The site on the terminase small subunit from Alphaproteobacteria is a helical surface where leucines and isoleucines lie among glutamines and charged residues of both signs. A binder has to cover the greasy patches while accommodating the polar groups beside them.

Target sequence: MQVRRKMIGGQECYEIVEAFHHRGKVEYRSVVPLGTDPDPEESLRKHQESLIDVTRALIRLQPLQDADPAIRRKCDTLASRLKDEQERIGLLIDAIERLDDADAGGDAAQPENEETPEAEKP

Starting nanobody (VHH): QVQLVESGGGVVQAGGSLRLSCAASGSVSYIINMAWYRQAPGNVRRLVAAINTVGGIKNYEDSVRGRFTISRDNAENTVSLQMNSLKPEDTAIYYCNVFFARGKSGRGYESWGQGTQVTVSS

Folding the sequences together gives this model.
Amino acid sequence: MQVRRKMIGGQECYEIVEAFHHRGKVEYRSVVPLGTDPDPEESLRKHQESLIDVTRALIRLQPLQDADPAIRRKCDTLASRLKDEQERIGLLIDAIERLDDADAGGDAAQPENEETPEAEKP
Amino acid sequence: QVQLVESGGGVVQAGGSLRLSCAASGSVSYIINMAWYRQAPGNVRRLVAAINTVGGIKNYEDSVRGRFTISRDNAENTVSLQMNSLKPEDTAIYYCNVFFARGKSGRGYESWGQGTQVTVSS
């Protein structure tokens, strides 16, 4: 697994990707987005904070949903986001553990935004 | 997979107390979020209380704040809901909900208890 940079709407974003074989080639698939921070631990922290915020918002709005269809729709959205945040946190924890277990020198050749190879390798 | 076993439900007079417990059995997994939901007859299941694994942040539905306390065992295998000053409006089936970081597929997964009935007589 490795961290990869990509552009979304003119902004640098990051993701963790894993290698797989397809038709005799090594290809990469996205495991989890990191947002605008390349640090997986910081992304995890932000999503854990988001989980708390979404939970608080859902709990606050639930008693009001019977009287207001817009609030009901908001509650449905928040419930979906809550599940998505939990899934994202789970993927981040697993990916961080696998980044920590992987030897960074193996097949993880400098996935950051390097534009040219280093002249000297370790 | 982890199995969740709920206990502590029953029938109680208004103003009384109950303590719900939810124990995880099976293989140890990293727990991301623990929650209690409830479902009154004819209503959708609603989030009552949650505890986040990071910092132990607790969130409560406003109607139970100050009366209910969610707590987590130090071994992180049990979540409890202390319910004080019970009202007839608290009558519902209560469900334990836990999200685990590492599941069978290496993804996080959600697990639900079977539900335990709480009935508050006026």
């Amino acid at each position: 697994m490795q961290v990869r940079r990509k552009m979304i709407g003119g902004q640098e974003c990051y993701e963790i990707v894993e290698a797989f074989h397809h038709r005799g080639k090594v290809e990469y698939r996205s495991v989890v987005p990191l947002g605008t921070d390349p640090d997986p631990e910081e992304s995890l922290r932000k999503h854990q904070e988001s989980l708390i915020d979404v939970t608080r918002a859902l709990i606050r709005l639930q008693p009001l949903q019977d009287a207001d269809p817009a609030i009901r729709r908001k509650c449905d959205t928040l419930a979906s986001r809550l599940k998505d945040e939990q899934e994202r946190i789970g993927l981040l924890i697993d990916a961080i553990e696998r980044l920590d277990d992987a030897d960074a020198g193996g097949d993880a050749a400098q996935p950051e935004n390097e534009e040219t190879p280093e002249a000297e390798k370790p | 997979q982890v199995q969740l076993v709920e206990s502590g439900g029953g029938v109680v007079q208004a103003g009384g107390s109950l303590r719900l417990s939810c124990a995880a059995s099976g293989s140890v997994s990293y727990i991301i979020n623990m929650a209690w939901y409830r479902q009154a007859p004819g209503n959708v299941r609603r989030l009552v209380a949650a505890i986040n694994t990071v910092g132990g942040i607790k969130n409560y539905e406003d109607s139970v704040r100050g009366r209910f306390t969610i707590s987590r065992d130090n071994a992180e295998n049990t979540v409890s809901l202390q319910m004080n000053s019970l009202k007839p409006e608290d009558t519902a089936i209560y469900y334990c909900n836990v999200f685990f970081a590492r599941g069978k597929s290496g993804r996080g997964y959600e697990s639900w208890g079977q539900g335990t009935q709480v009935t508050v007589s006026s």

Every structure and change in binding described here is a computational prediction, not an observation. Numbering runs sequentially along each chain rather than by an antibody scheme. Each trial edits the parent sequence, meaning the best binder so far.

## Trial 1: N52→Y

N52→Y in CDR2 appears to impair predicted binding. Asparagine rests against target I52, while tyrosine also reaches target L51 and T55 and hydrogen-bonds to the latter. Binder N59 loses its own contact with T55, so the ring may gain ground at a neighbour's expense.

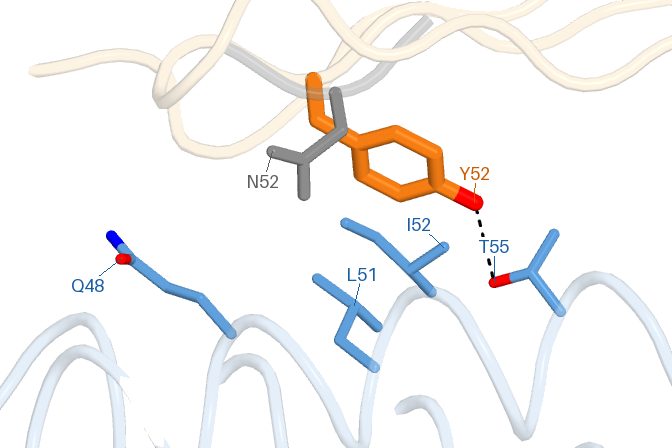
N52→Y beside target Q48, L51, I52 and T55, with the old side chain gray, the new one orange and target residues blue. The close-ups each come from a single predicted structure, whose polar contacts are dashed; some don't hold up in repeat predictions, and the text doesn't count them.

## Trial 2: A50→G and F99→M

Following A50→G and F99→M, the complex shows greatly impaired predicted binding. In the parent sequence, A50 in CDR2 grazes target T55, and F99 in CDR3 lies against target Q86 and E87. The variant cannot be placed reliably, and neither edit can be singled out.

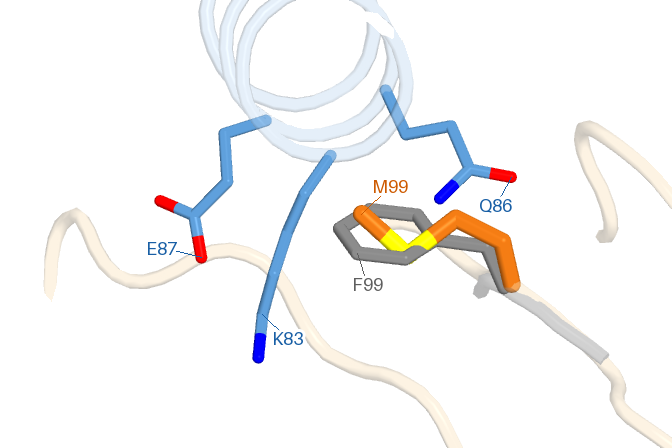
F99→M overlaid on the parent pose, near target K83, Q86 and E87.

## Trial 3: G106→Y and E110→Y

Against the parent sequence, the G106→Y, E110→Y variant loses heavily on predicted affinity. In CDR3, G106 skims target D94 and E110 forms a salt bridge with target K83. No dependable pose emerges, perhaps because the charge pair is gone or the loop needs glycine's flexibility.

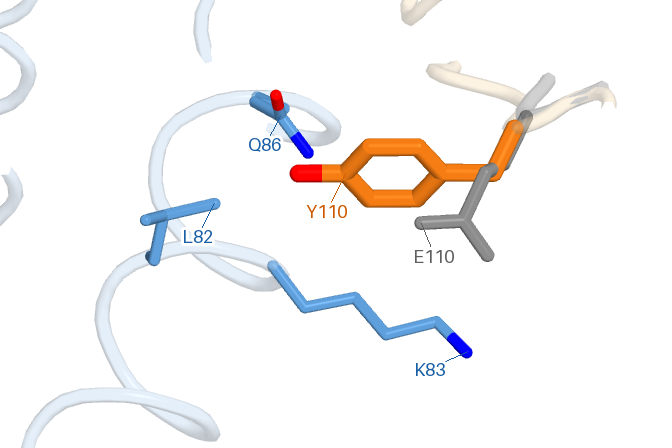
E110→Y overlaid on the parent pose, near target L82, K83 and Q86.

## Trial 4: V54→S and F99→L

For V54→S with F99→L, the predicted call is sharply reduced binding. Serine replaces a nonpolar CDR2 contact with target Q48, and leucine replaces the ring on target Q86 and E87. Either could weaken packing, but the variant's placement is too uncertain to tell.

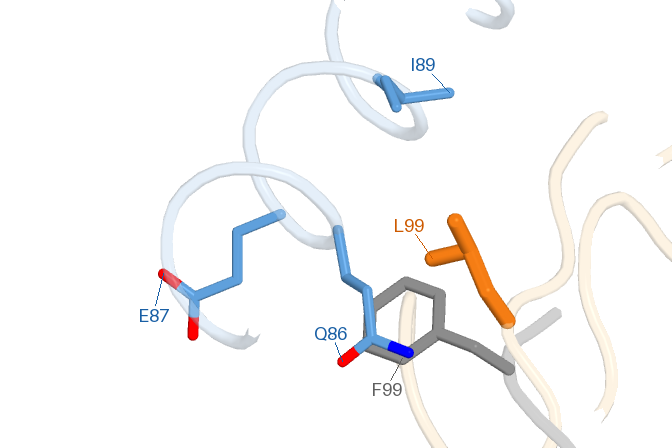
F99→L with target Q86, E87 and I89.

## Trial 5: Y30→L and R107→F

With Y30→L and R107→F in place, the binder is predicted to roughly match the parent sequence, which stays as it is. Leucine preserves the CDR1 contact with target I93. In CDR3, phenylalanine gives up arginine's salt bridge to target E87 and most of its contact with L91, and binder N33 loses its hydrogen bond to target Q86. The contacts do not explain why these losses cost so little.

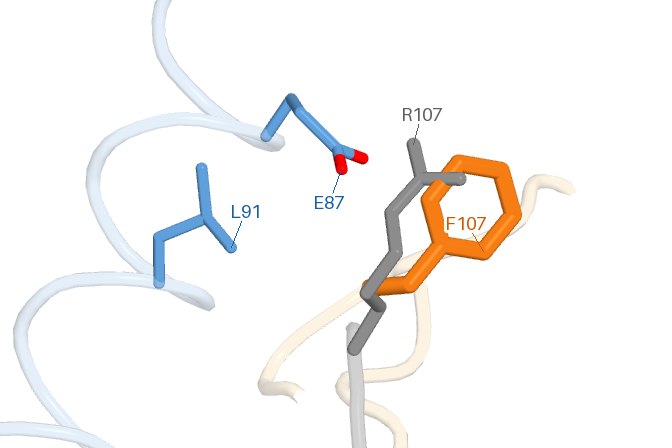
R107→F with target E87 and L91.

## Trial 6: I57→F and G106→D

With I57→F and G106→D, the model suggests the binder may well bind far less avidly. I57 in CDR2 originally meets target I52, and G106 sits by target D94. Crowding at the first and charge repulsion at the second are plausible, though there is no trustworthy pose to check.

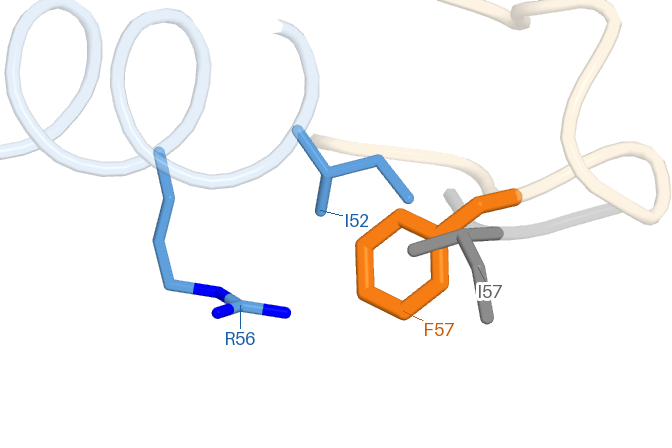
I57→F with target I52 and R56.

## Trial 7: A101→Y

A101→Y in CDR3 appears to have little effect on predicted binding and is not kept. The residue trades contact with target I93 for contact with D94, while binder N33 loses its hydrogen bond to target Q86. There seems to be room for a ring, but no net benefit.

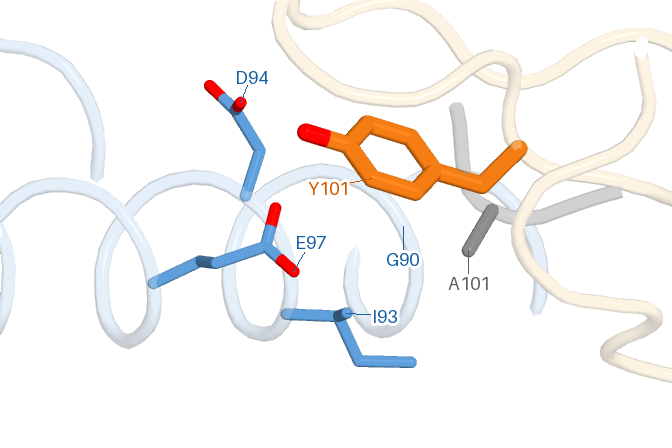
A101→Y with target G90, I93, D94 and E97.

## Trial 8: I32→P and F99→Y

Following I32→P and F99→Y, the complex shows much poorer predicted binding and no reliable arrangement. Proline may distort CDR1 where I32 meets target I89. Tyrosine adds a hydroxyl that may fit badly near target Q86 and E87.

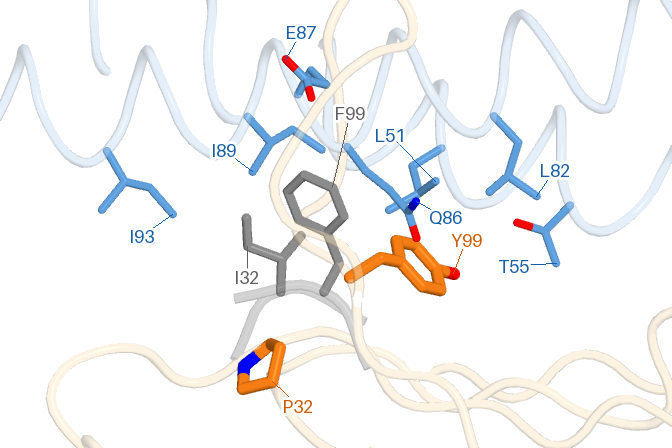
I32→P and F99→Y overlaid on the parent pose, with target L51, T55, L82, Q86, E87, I89 and I93.

## Trial 9: A101→D

Against the parent sequence, the A101→D variant loses on predicted affinity. A methyl group on target I93 becomes a carboxylate near target D94, and repulsion probably drives the accompanying shift in pose. Binder Y30, N33 and N52 lose interactions with target I93, Q86 and I52, respectively. Since tyrosine is tolerated here, charge is a likelier cause than size.

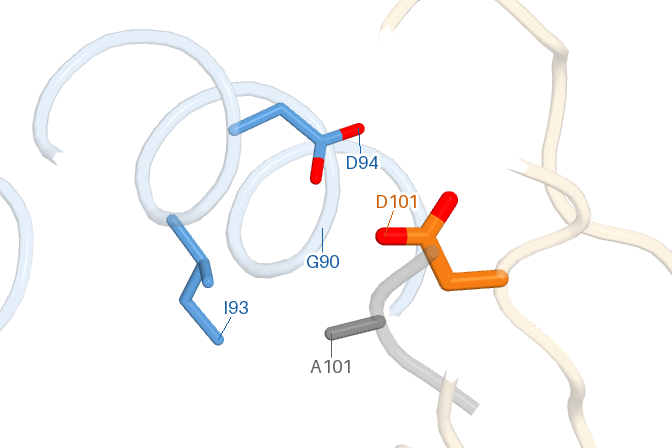
A101→D with target G90, I93 and D94.

## Trial 10: A50→W

For A50→W, the predicted call is greatly reduced binding. Alanine only brushes target T55, yet the tryptophan variant finds no convincing pose. A light contact need not mean spare room, and the large indole probably does not fit.

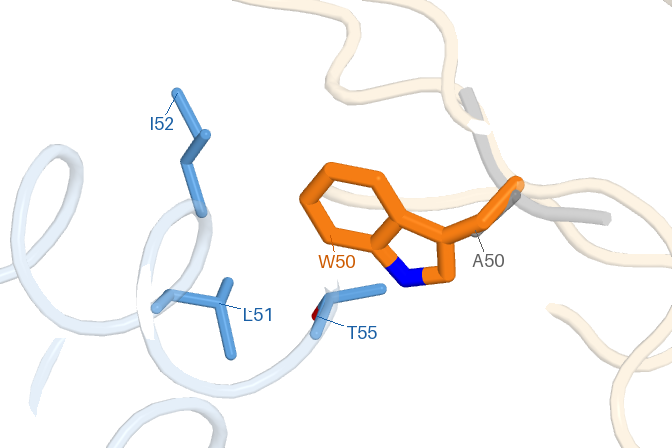
A50→W with target L51, I52 and T55.

## Trial 11: N33→D

With N33→D in place, the binder is predicted to fall far below the parent sequence. This CDR1 asparagine touches target L51 and hydrogen-bonds to Q86, whereas the variant has no clear placement. Aspartate has nearly the same shape, so the likely costs are a lost hydrogen-bond donor and a charge beside leucine.

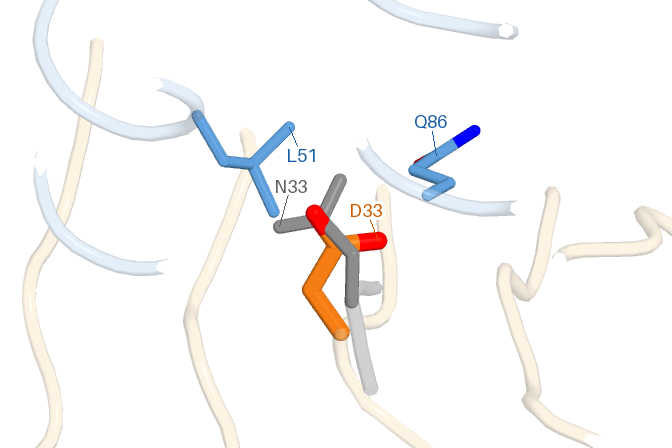
N33→D overlaid on the parent pose, near target L51 and Q86.

## Trial 12: T53→I and A101→L

With T53→I and A101→L, the binder is expected to bind far less avidly. T53 in CDR2 has no consistent target contact, while A101 sits on target I93. The variant's pose is unresolved, leaving open whether isoleucine disturbs CDR2 or branched leucine fits worse than a flat ring.

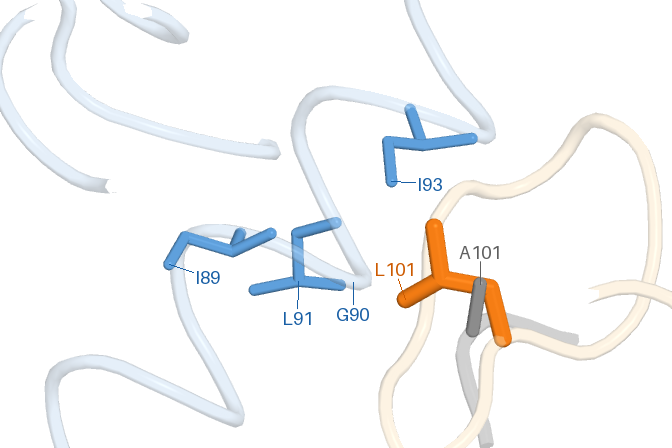
A101→L overlaid on the parent pose, near target I89, G90, L91 and I93.

## Trial 13: N33→Q

N33→Q appears to improve predicted binding, and the variant becomes the parent sequence. Glutamine keeps the contact with target L51 and the hydrogen bond to Q86, and adds one to target T55. Its extra methylene seems to let a neutral amide span both partners. The gain comes even though binder N59 loses contact with T55 and binder R65 approaches the like-charged target R60.

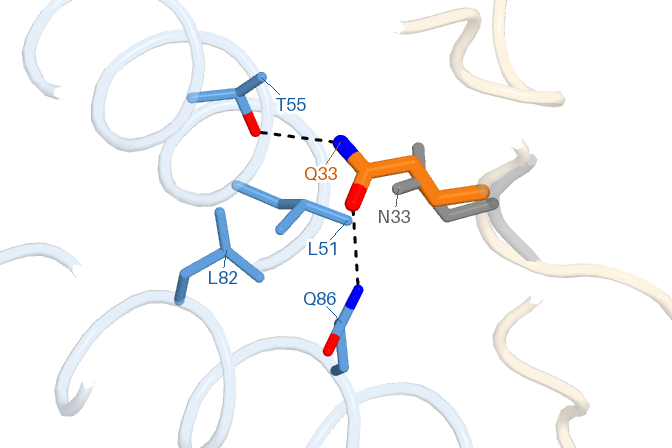
N33→Q with target L51, T55, L82 and Q86.

## Trial 14: M34→A and V54→P

Following M34→A and V54→P, the complex shows improved predicted binding, and both edits join Q33 in the parent sequence. Proline retains valine's contact with target Q48, and CDR1 position 34 has no steady target contact before or after. Binder I32 now reaches target I93. A stiffer CDR2 or a resettled CDR1 could be responsible, but the two effects cannot be separated.

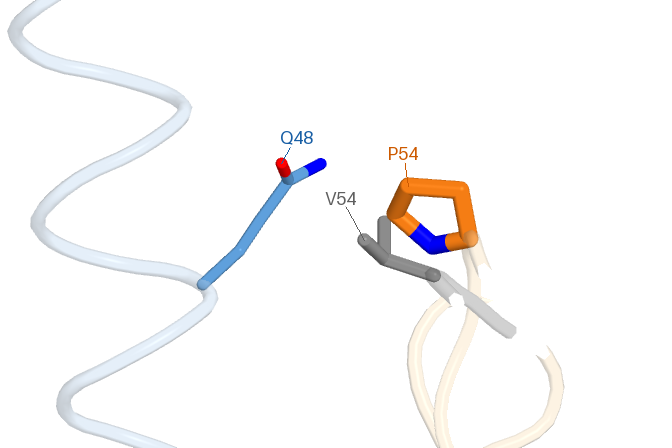
V54→P with target Q48.

## Trial 15: T53→R and F99→L

Against the updated parent sequence, the T53→R, F99→L variant loses heavily on predicted affinity. Position 53 only grazes target Q48 with either side chain. Leucine holds target Q86 but not E87, and binder I32 slips off target I93. Thinner packing is a plausible cause, though arginine may contribute.

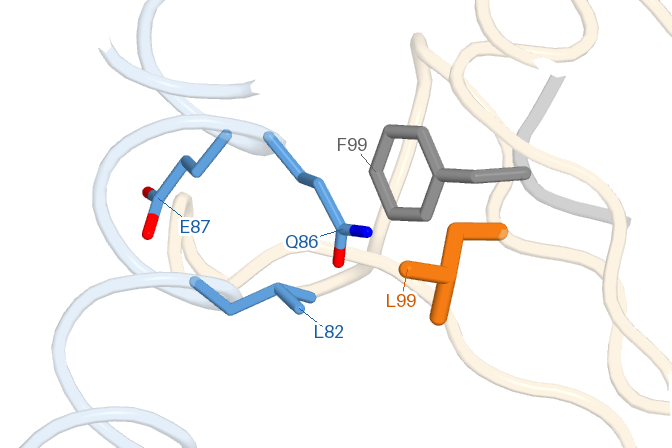
F99→L with target L82, Q86 and E87.

## Trial 16: N59→D and F99→M

For N59→D with F99→M, the predicted call is reduced binding. In CDR2, aspartate turns a hydrogen bond with target R56 into a salt bridge. However, methionine loses the ring's contact with target E87, and binder E61 leaves target I59. Any benefit from the charge pair seems too small to compensate.

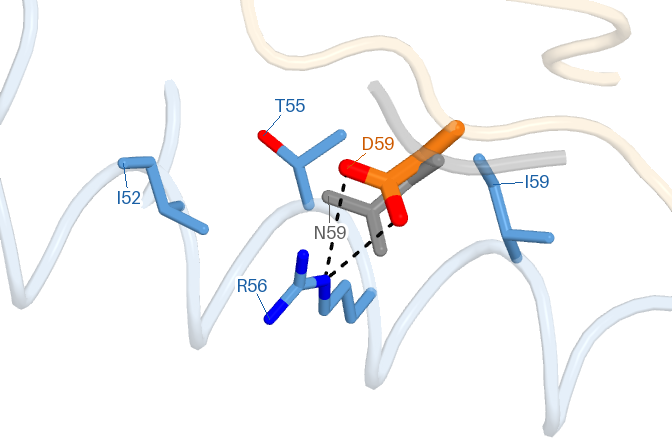
N59→D with target I52, T55, R56 and I59.

## The resulting design

The best design carries N33→Q, M34→A and V54→P. It is predicted to bind far better than the start, with a confidently modelled interface.

Final sequence: QVQLVESGGGVVQAGGSLRLSCAASGSVSYIIQAAWYRQAPGNVRRLVAAINTPGGIKNYEDSVRGRFTISRDNAENTVSLQMNSLKPEDTAIYYCNVFFARGKSGRGYESWGQGTQVTVSS

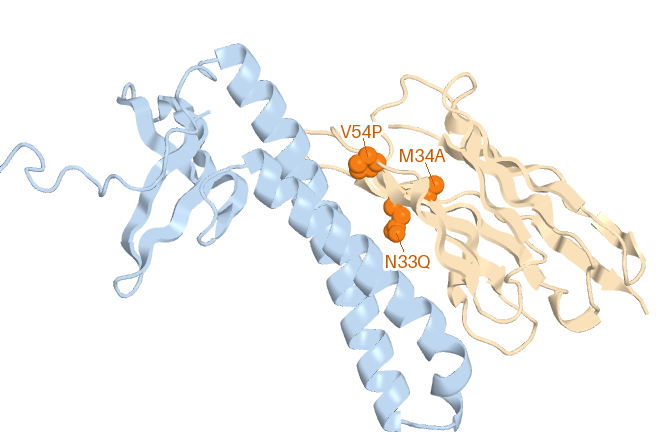
The final complex, with the target pale blue, the binder pale orange and side chains that differ from the start as orange spheres.

The predictions favor a neutral amide at binder position 33, preferably glutamine, linking target T55 and Q86 over L51. Around it, the favored design sets Y30, I32 and A101 on the target's hydrophobic I89–I93 patch, N52 and I57 on target I52, and P54, accompanied by A34, on target Q48. Phenylalanine is the safest choice at 99: every replacement fares worse, although each comes with a second edit.

Binder N59 and E110 supply polar partners for target R56 and K83. Framework R46 pairs with target D66 and framework L47 covers target I59, though no trial tests either.

The predictions disfavor acids at 33 and 101, tryptophan at 50 and tyrosine at 52. They favor keeping the existing packing intact, since an added hydrogen bond or salt bridge does not by itself ensure better predicted binding.